The starting design was a helical minibinder directed at a NifU family protein from Hyphomicrobiales.

Target sequence: MSGLSFDIAASGTDDAPAPDARQVLEALDEVRRRIRAHAGDIEVVSISADREVTLAFTGTCVACPAQAMTVGAAVLPAVEKLAGVRTVSVQGMTVSPASVRRIRAMFG

Starting binder: PSPAEIEMNVKMGMVYIYMQLKEDPGVDVEALLEKARNVYGLSDKDMAKVKRVKDYVMEKLKKEGDRFDDKDMLKLMKKIMQ

Backbone model:
Amino acid sequence: MSGLSFDIAASGTDDAPAPDARQVLEALDEVRRRIRAHAGDIEVVSISADREVTLAFTGTCVACPAQAMTVGAAVLPAVEKLAGVRTVSVQGMTVSPASVRRIRAMFG
Amino acid sequence: PSPAEIEMNVKMGMVYIYMQLKEDPGVDVEALLEKARNVYGLSDKDMAKVKRVKDYVMEKLKKEGDRFDDKDMLKLMKKIMQ
Repeated sequence: MSGLSFDIAASGTDDAPAPDARQVLEALDEVRRRIRAHAGDIEVVSISADREVTLAFTGTCVACPAQAMTVGAAVLPAVEKLAGVRTVSVQGMTVSPASVRRIRAMFG
Repeated sequence: PSPAEIEMNVKMGMVYIYMQLKEDPGVDVEALLEKARNVYGLSDKDMAKVKRVKDYVMEKLKKEGDRFDDKDMLKLMKKIMQ
């Protein structure tokens, strides 16, 4: 159950309905192609009525030094474009939230 | 891959190098560059940009230490990507 949560800047209104899993995966299409090239993937674990999207890395691909980069530079910006997302939680991370926030600010 | 994908991958390679050099100045730089190339699928042309970041950041960390920060890195990236 340990994961890192990130608040998402509203690109639409806070009243927009939460996205479904298909919309989230479409927003992540380019990121997923990169992850799949290394025998991994990213999955949508849940999407709550509180607009929390929970993701998890899957597979055996270990791009260890790139995990914070992938989340901060690719995953979070892509999901931020969706309306109806308040928070993104990512399971299975071993990096600090400060590292992800630094990267996010640099690509934000 | 699209031009936007290539640009993002190059930028990720640049930031990856920067962050690794700040965290561990004694890192094996050649291994780090090869890792960046492989993880982000960078061409030789794109790796030239990443190597410019490596050279500049190593010099700045030597001269200025921790005073070279994320804002300075953003300026460098914009200049290189011009």

Binder helix 1 supplied most of the interface. Its M8, K11, M12, V15, Y18 and M19 lay along a largely hydrophobic target surface formed by M69, A73, R102, I103, M106 and F107, while its E5 sat beside target E30 and R33. Binder Y16, with K35 and Y40 from helix 2, covered target P65 and M69. From helix 4, D70, M73 and L74 gathered around target M106, and D70 also formed a salt bridge with target R102.

All structures and outcomes here were computed from predictions of the binding interface, and none was measured. Each candidate carried mutations in the binder and was compared with the parent sequence, the best design up to that point.

## Candidate 1: N9D and Y18Q

Our model estimated that N9D with Y18Q diminished binding. Binder N9 had only grazed target R34, while Y18 had rested against target M106. The variant could not be placed reliably on the target. Losing the aromatic ring beside the methionine was a plausible cause, but the two effects could not be separated.

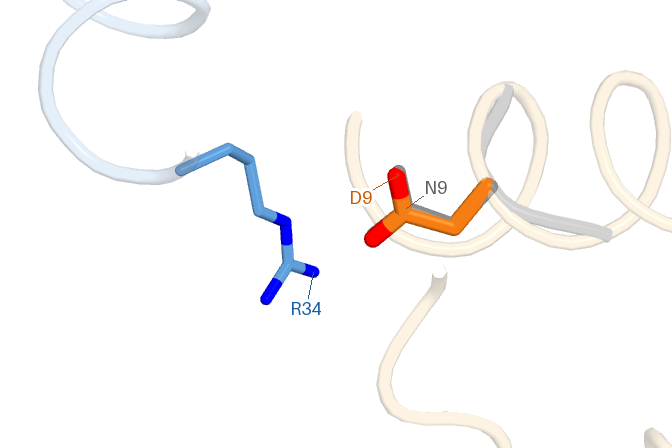
N9D near target R34, with the variant laid onto the parent's pose; in close-ups the old side chain is gray, the new one orange and target residues blue. Each close-up shows one of several predicted models, with close polar atoms joined by dashes; the discussion ignores those that don't recur across predictions.

## Candidate 2: M12I

M12I lowered predicted binding relative to the parent sequence. Binder M12 had reached target M69, A73 and F107, and with isoleucine the binding position became uncertain. Isoleucine is also hydrophobic but branches next to the backbone, so this site may have needed a longer, more flexible side chain.

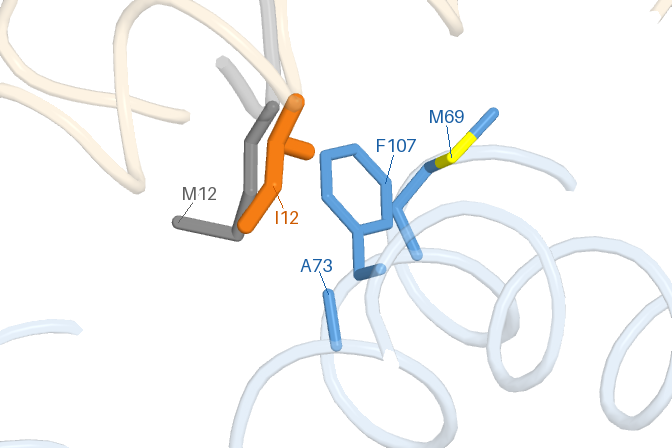
M12I with target M69, A73 and F107.

## Candidate 3: V15A

Against the target, V15A was predicted to perform worse than the parent sequence. Binder V15 had nestled among target M69, M106 and F107, and no dependable complex emerged for the variant. Removing two methyl groups probably left a gap in this hydrophobic cluster.

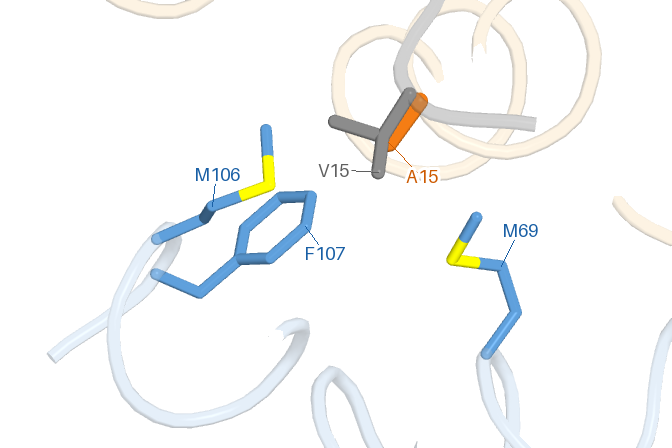
V15A with target M69, M106 and F107.

## Candidate 4: K11D

For binding, K11D was computed to be detrimental. Binder K11 had lain against target F107, and the aspartate variant found no convincing placement. Lysine offers an aromatic ring a long hydrocarbon stem and a positive tip, and short, negative aspartate presumably replaced neither.

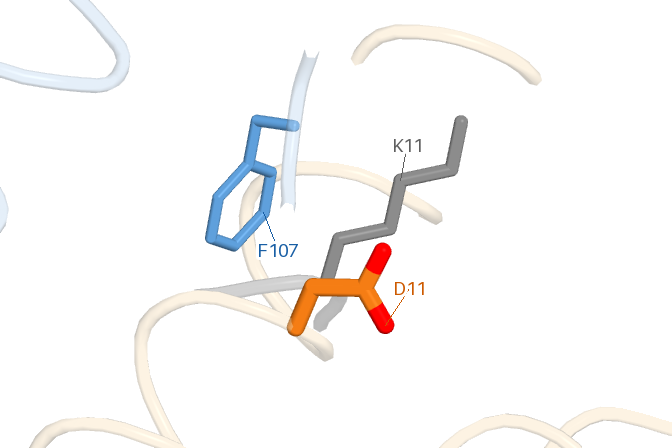
K11D beside target F107.

## Candidate 5: E23L and M73E

The variant with E23L and M73E was expected to bind less strongly than the parent sequence. Binder E23 had made no consistent target contact, whereas M73 had touched target M106. The new complex was poorly defined. A charge beside that methionine was the likelier problem, although M73E was not tested alone.

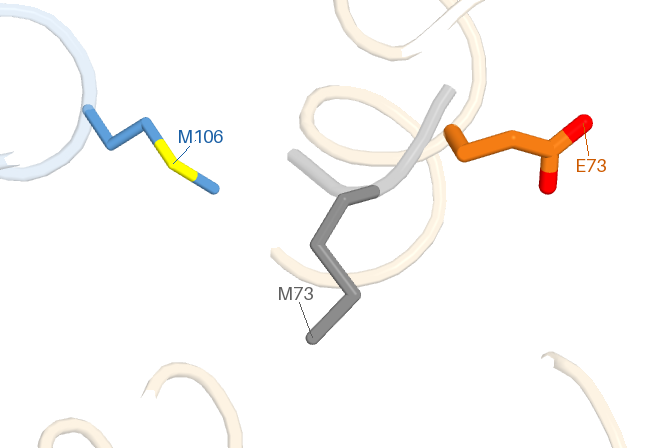
M73E beside target M106, with the variant laid onto the parent's pose.

## Candidate 6: E5M

Our model estimated that E5M boosted binding. Binder E5 had formed a salt bridge with target R33 but also pressed against the like-charged target E30. Methionine gave up the bridge and settled against target E30 and V31, and the backbone of binder S2 gained a hydrogen bond to E30. Relieving the repulsion and adding nonpolar contact apparently outweighed the lost ion pair. E5M was carried forward.

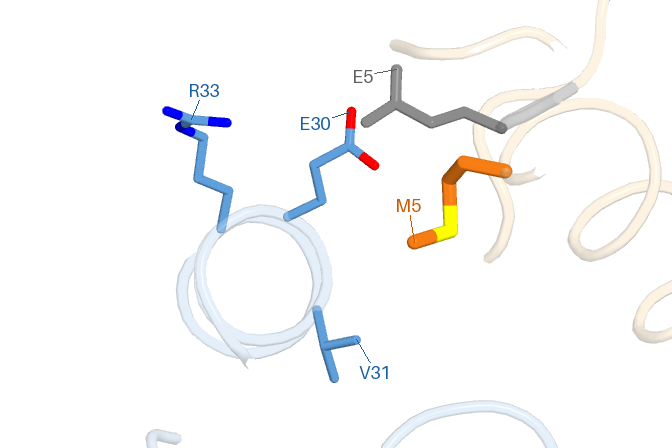
E5M with target E30, V31 and R33.

## Candidate 7: M12Q and Y16W

M12Q with Y16W raised predicted binding over the parent sequence. Binder Q12 kept methionine's contacts with target M69, A73 and F107 and added a hydrogen bond to target R34, as glutamine's similar reach and polar tip allow. The larger ring of binder W16 extended the contact from target P65 to A66, and binder N9 also gained a hydrogen bond to R34. Either mutation could have driven the gain, and both were kept.

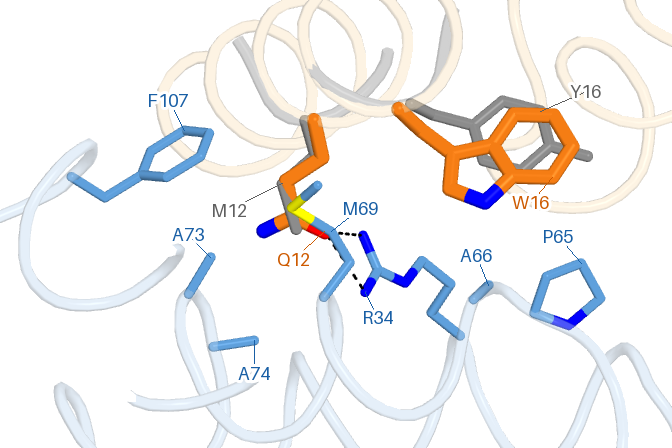
M12Q and Y16W with target R34, P65, A66, M69, A73 and F107.

## Candidate 8: Q12Y and N38S

The variant with Q12Y and N38S was predicted to perform far worse than the parent sequence. Binder Q12 had linked target R34 to the hydrophobic patch, and the backbone of binder N38 had hydrogen-bonded to target H38. The model no longer settled on a binding position. Serine could in principle keep a backbone bond, so crowding by tyrosine seemed the stronger explanation, though it was not isolated.

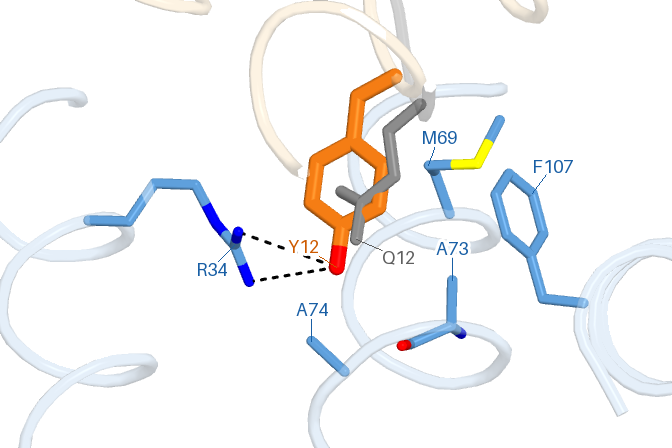
Q12Y with target R34, M69, A73 and F107.

## Candidate 9: K11L

K11L was computed to be strongly detrimental to binding. Leucine still touched target F107, as lysine had, but the binder shifted. Binder P1, I6 and E7 picked up contacts with target F107, A73 and R34, respectively, while binder S2 and M5 lost their hold on target E30 and N9 lost its hydrogen bond to R34. Lysine's length or charge may have helped keep helix 1 in register.

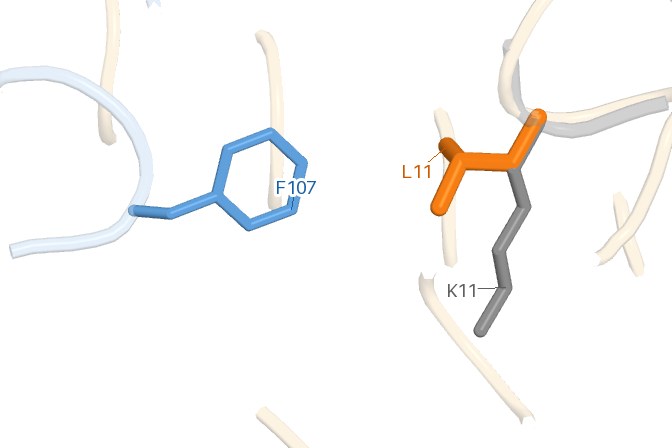
K11L beside target F107, with the parent binder laid onto the new pose.

## Candidate 10: M19D

The M19D variant was expected to bind far less strongly than the parent sequence. Binder M19 had lain against target R102 and I103, and the variant had no trustworthy placement. Although aspartate can pair with arginine, this spot appeared to favor a long nonpolar side chain covering the isoleucine and the arginine's stem.

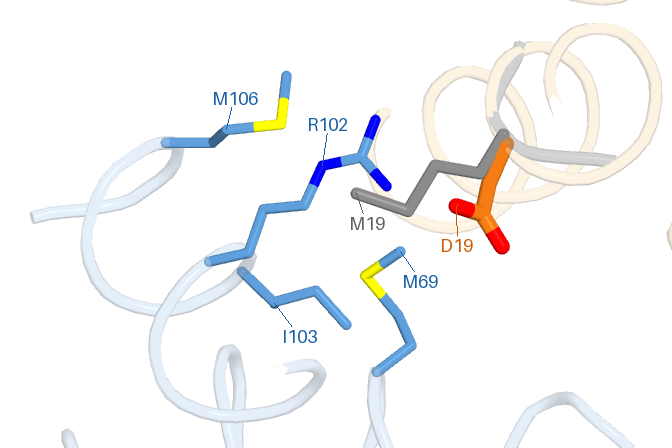
M19D with target M69, R102, I103 and M106, with the variant laid onto the parent's pose.

## Candidate 11: Q12N and M19G

Our model estimated that Q12N with M19G sharply diminished binding, and the complex became uncertain. Asparagine shortened binder residue 12, possibly too much to span target R34 and the hydrophobic patch. Glycine removed the side chain that had covered target R102 and I103, and it also tends to destabilize helices. Either change might have been enough.

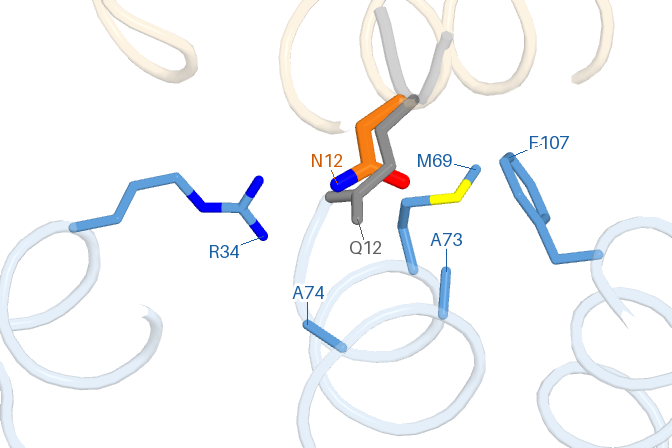
Q12N with target R34, M69, A73 and F107, with the variant laid onto the parent's pose.

## Candidate 12: D70M

D70M put predicted binding far below that of the parent sequence. Binder D70 had paired with target R102 and touched target M106, and the variant could not be docked with confidence. Methionine might suit M106 but cannot form a salt bridge, which suggested that the charge helped anchor helix 4.

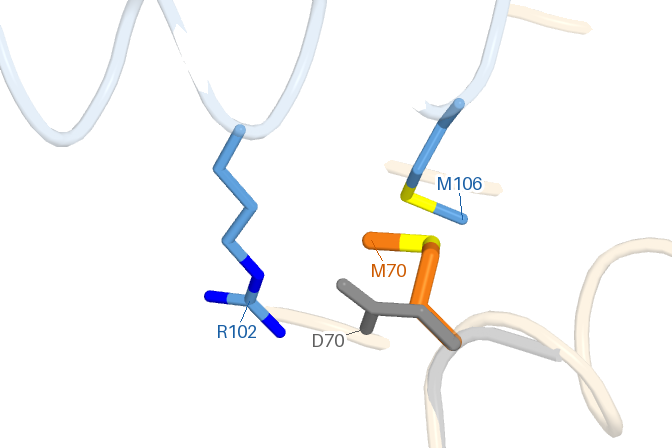
D70M with target R102 and M106, with the variant laid onto the parent's pose.

## Candidate 13: M8L

Against the target, M8L was predicted to perform better than the parent sequence. By this stage binder M8 was contacting target A74 rather than F107, and leucine reached both. Its compact, branched shape probably filled the space between them more snugly. M8L joined the parent sequence.

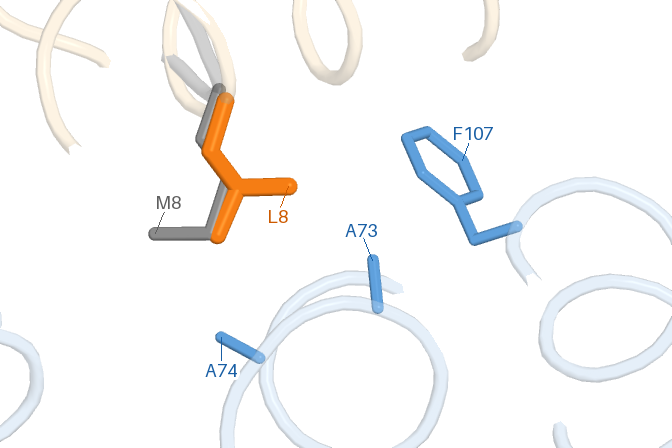
M8L with target A73, A74 and F107.

## Candidate 14: P1D and M19Q

The combination of P1D and M19Q was computed to be highly detrimental, leaving no well-defined complex. Binder P1 had only brushed target E30, though aspartate could have brought repulsion there. Glutamine kept roughly the length of binder M19 but put a polar group by target I103. That fitted the earlier losses at position 19, without ruling out a role for P1D.

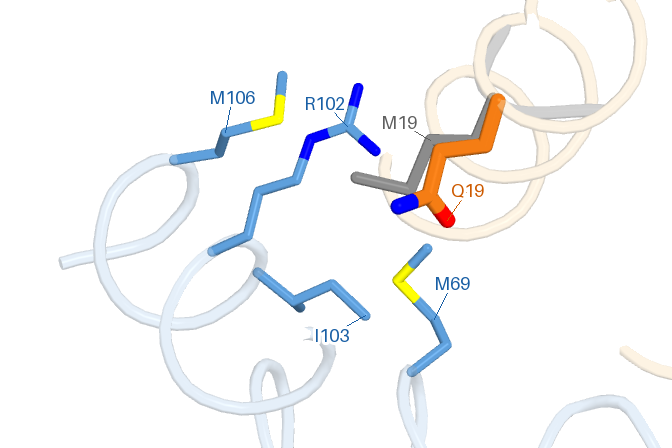
M19Q with target M69, R102, I103 and M106, with the variant laid onto the parent's pose.

## Candidate 15: K11R and Y40F

The variant with K11R and Y40F was expected to bind more strongly than the parent sequence. Binder R11 stayed against target F107, preserving a long, positive side chain there. Binder F40 kept the contacts tyrosine had by then with target R34 and M69 and added A66, perhaps fitting better without the hydroxyl. A backbone hydrogen bond from binder V39 to target H38 was lost. Both mutations were carried forward, with their separate contributions unknown.

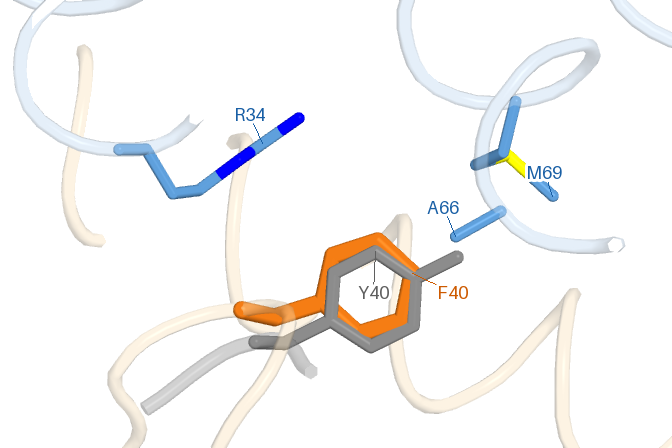
Y40F with target R34, A66 and M69.

## Candidate 16: V29A and V39A

Our model estimated that V29A with V39A left binding about the same. Binder residue 29 had no lasting target contact in either form, and residue 39 only skimmed target R34, H38 and A66 before and after. Neither valine seemed to contribute much to the interface, and the parent sequence was retained.

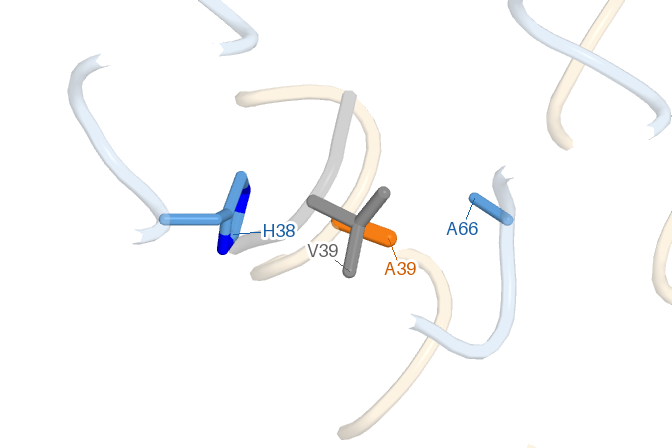
V39A near target H38 and A66.

## Candidate 17: L74V

L74V left predicted binding essentially level with the parent sequence. Binder V74 still met target M106, and binder D70 gained some packing against target R102. This position evidently tolerated a smaller hydrophobic residue, but the mutation was not adopted.

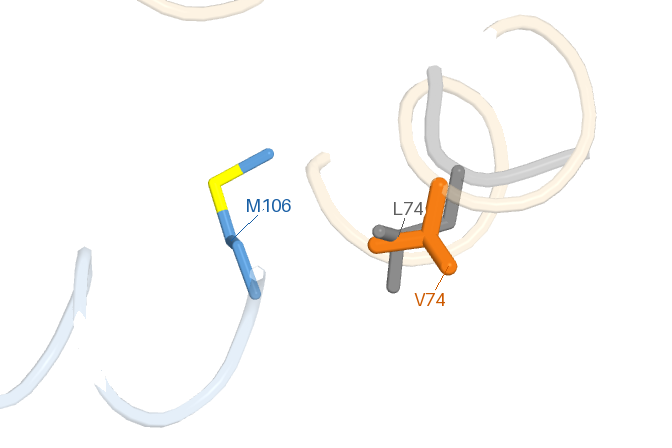
L74V beside target M106.

## Candidate 18: R11M and V39H

The variant with R11M and V39H was predicted to perform far worse than the parent sequence, and its placement was unreliable. Methionine removed the binder's positive charge beside target F107, as leucine had earlier. Histidine added bulk where binder V39 had lightly touched target R34, H38 and A66. Lost charge, crowding or both could have been responsible.

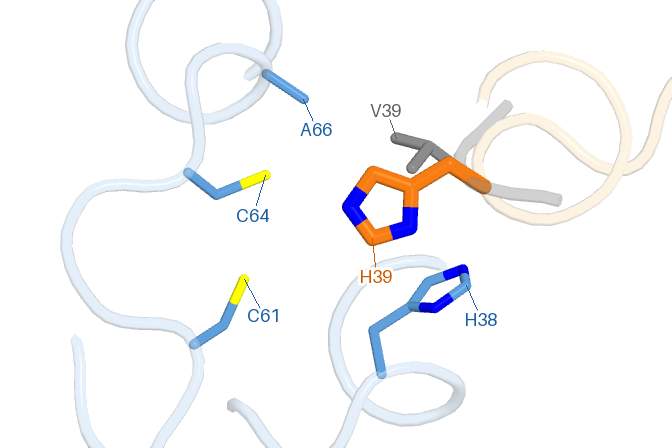
V39H near target H38, C61, C64 and A66, with the variant laid onto the parent's pose.

## Candidate 19: P1A

For binding, P1A was computed to be about neutral. Proline and alanine both made only a glancing contact with target E30, consistent with a minor role for the binder's first residue. The parent sequence stayed unchanged.

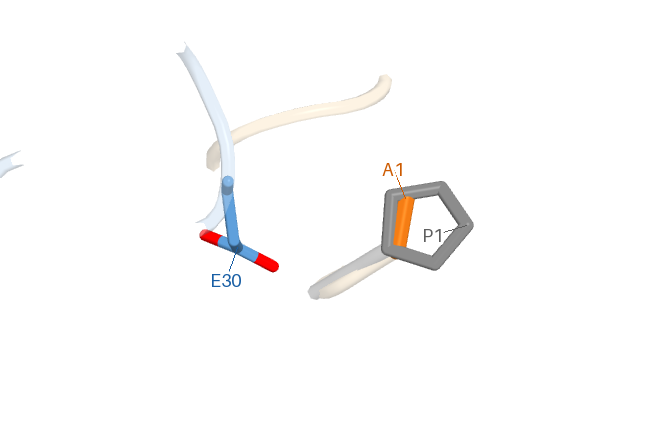
P1A near target E30.

## The resulting design

The best design was candidate 15, which combined E5M, M8L, K11R, M12Q, Y16W and Y40F. It was predicted to bind far better than the starting design, with a confidently modelled interface.

Final binder: PSPAMIELNVRQGMVWIYMQLKEDPGVDVEALLEKARNVFGLSDKDMAKVKRVKDYVMEKLKKEGDRFDDKDMLKLMKKIMQ

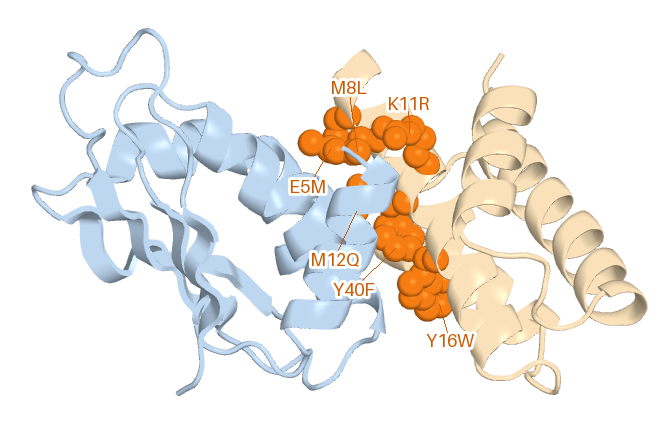
The whole final complex, with the target pale blue, the binder pale orange and the side chains that differ from the start as orange spheres.

## What the predictions favored

The predictions favored close hydrophobic coverage of target M69, A73, A74, I103, M106 and F107, chiefly from binder helix 1. That meant leucine at binder position 8, valine rather than alanine at 15, and methionine at 19. Binder Y18, M73 and a leucine or valine at 74 surrounded target M106, while aromatic W16 and F40 covered target P65 and A66, though each arrived with a second mutation.

Around that core, the favored side chains were specific. Binder position 12 suited a long, unbranched residue, with glutamine able to join N9 in hydrogen bonding to target R34. Position 11 suited lysine or arginine beside target F107, and position 70 suited aspartate opposite target R102. Near target E30, methionine was preferred to glutamate at position 5. Binder positions 1, 29 and 39 tolerated alanine.

The predictions argued against shortening or adding bulk at position 12, placing polar residues or glycine at 19, and making the residues around target M106 more polar, although much of that evidence came from paired mutations. They also discouraged replacing the charges at 11 and 70 with hydrophobic side chains, even though both sat next to hydrophobic target residues.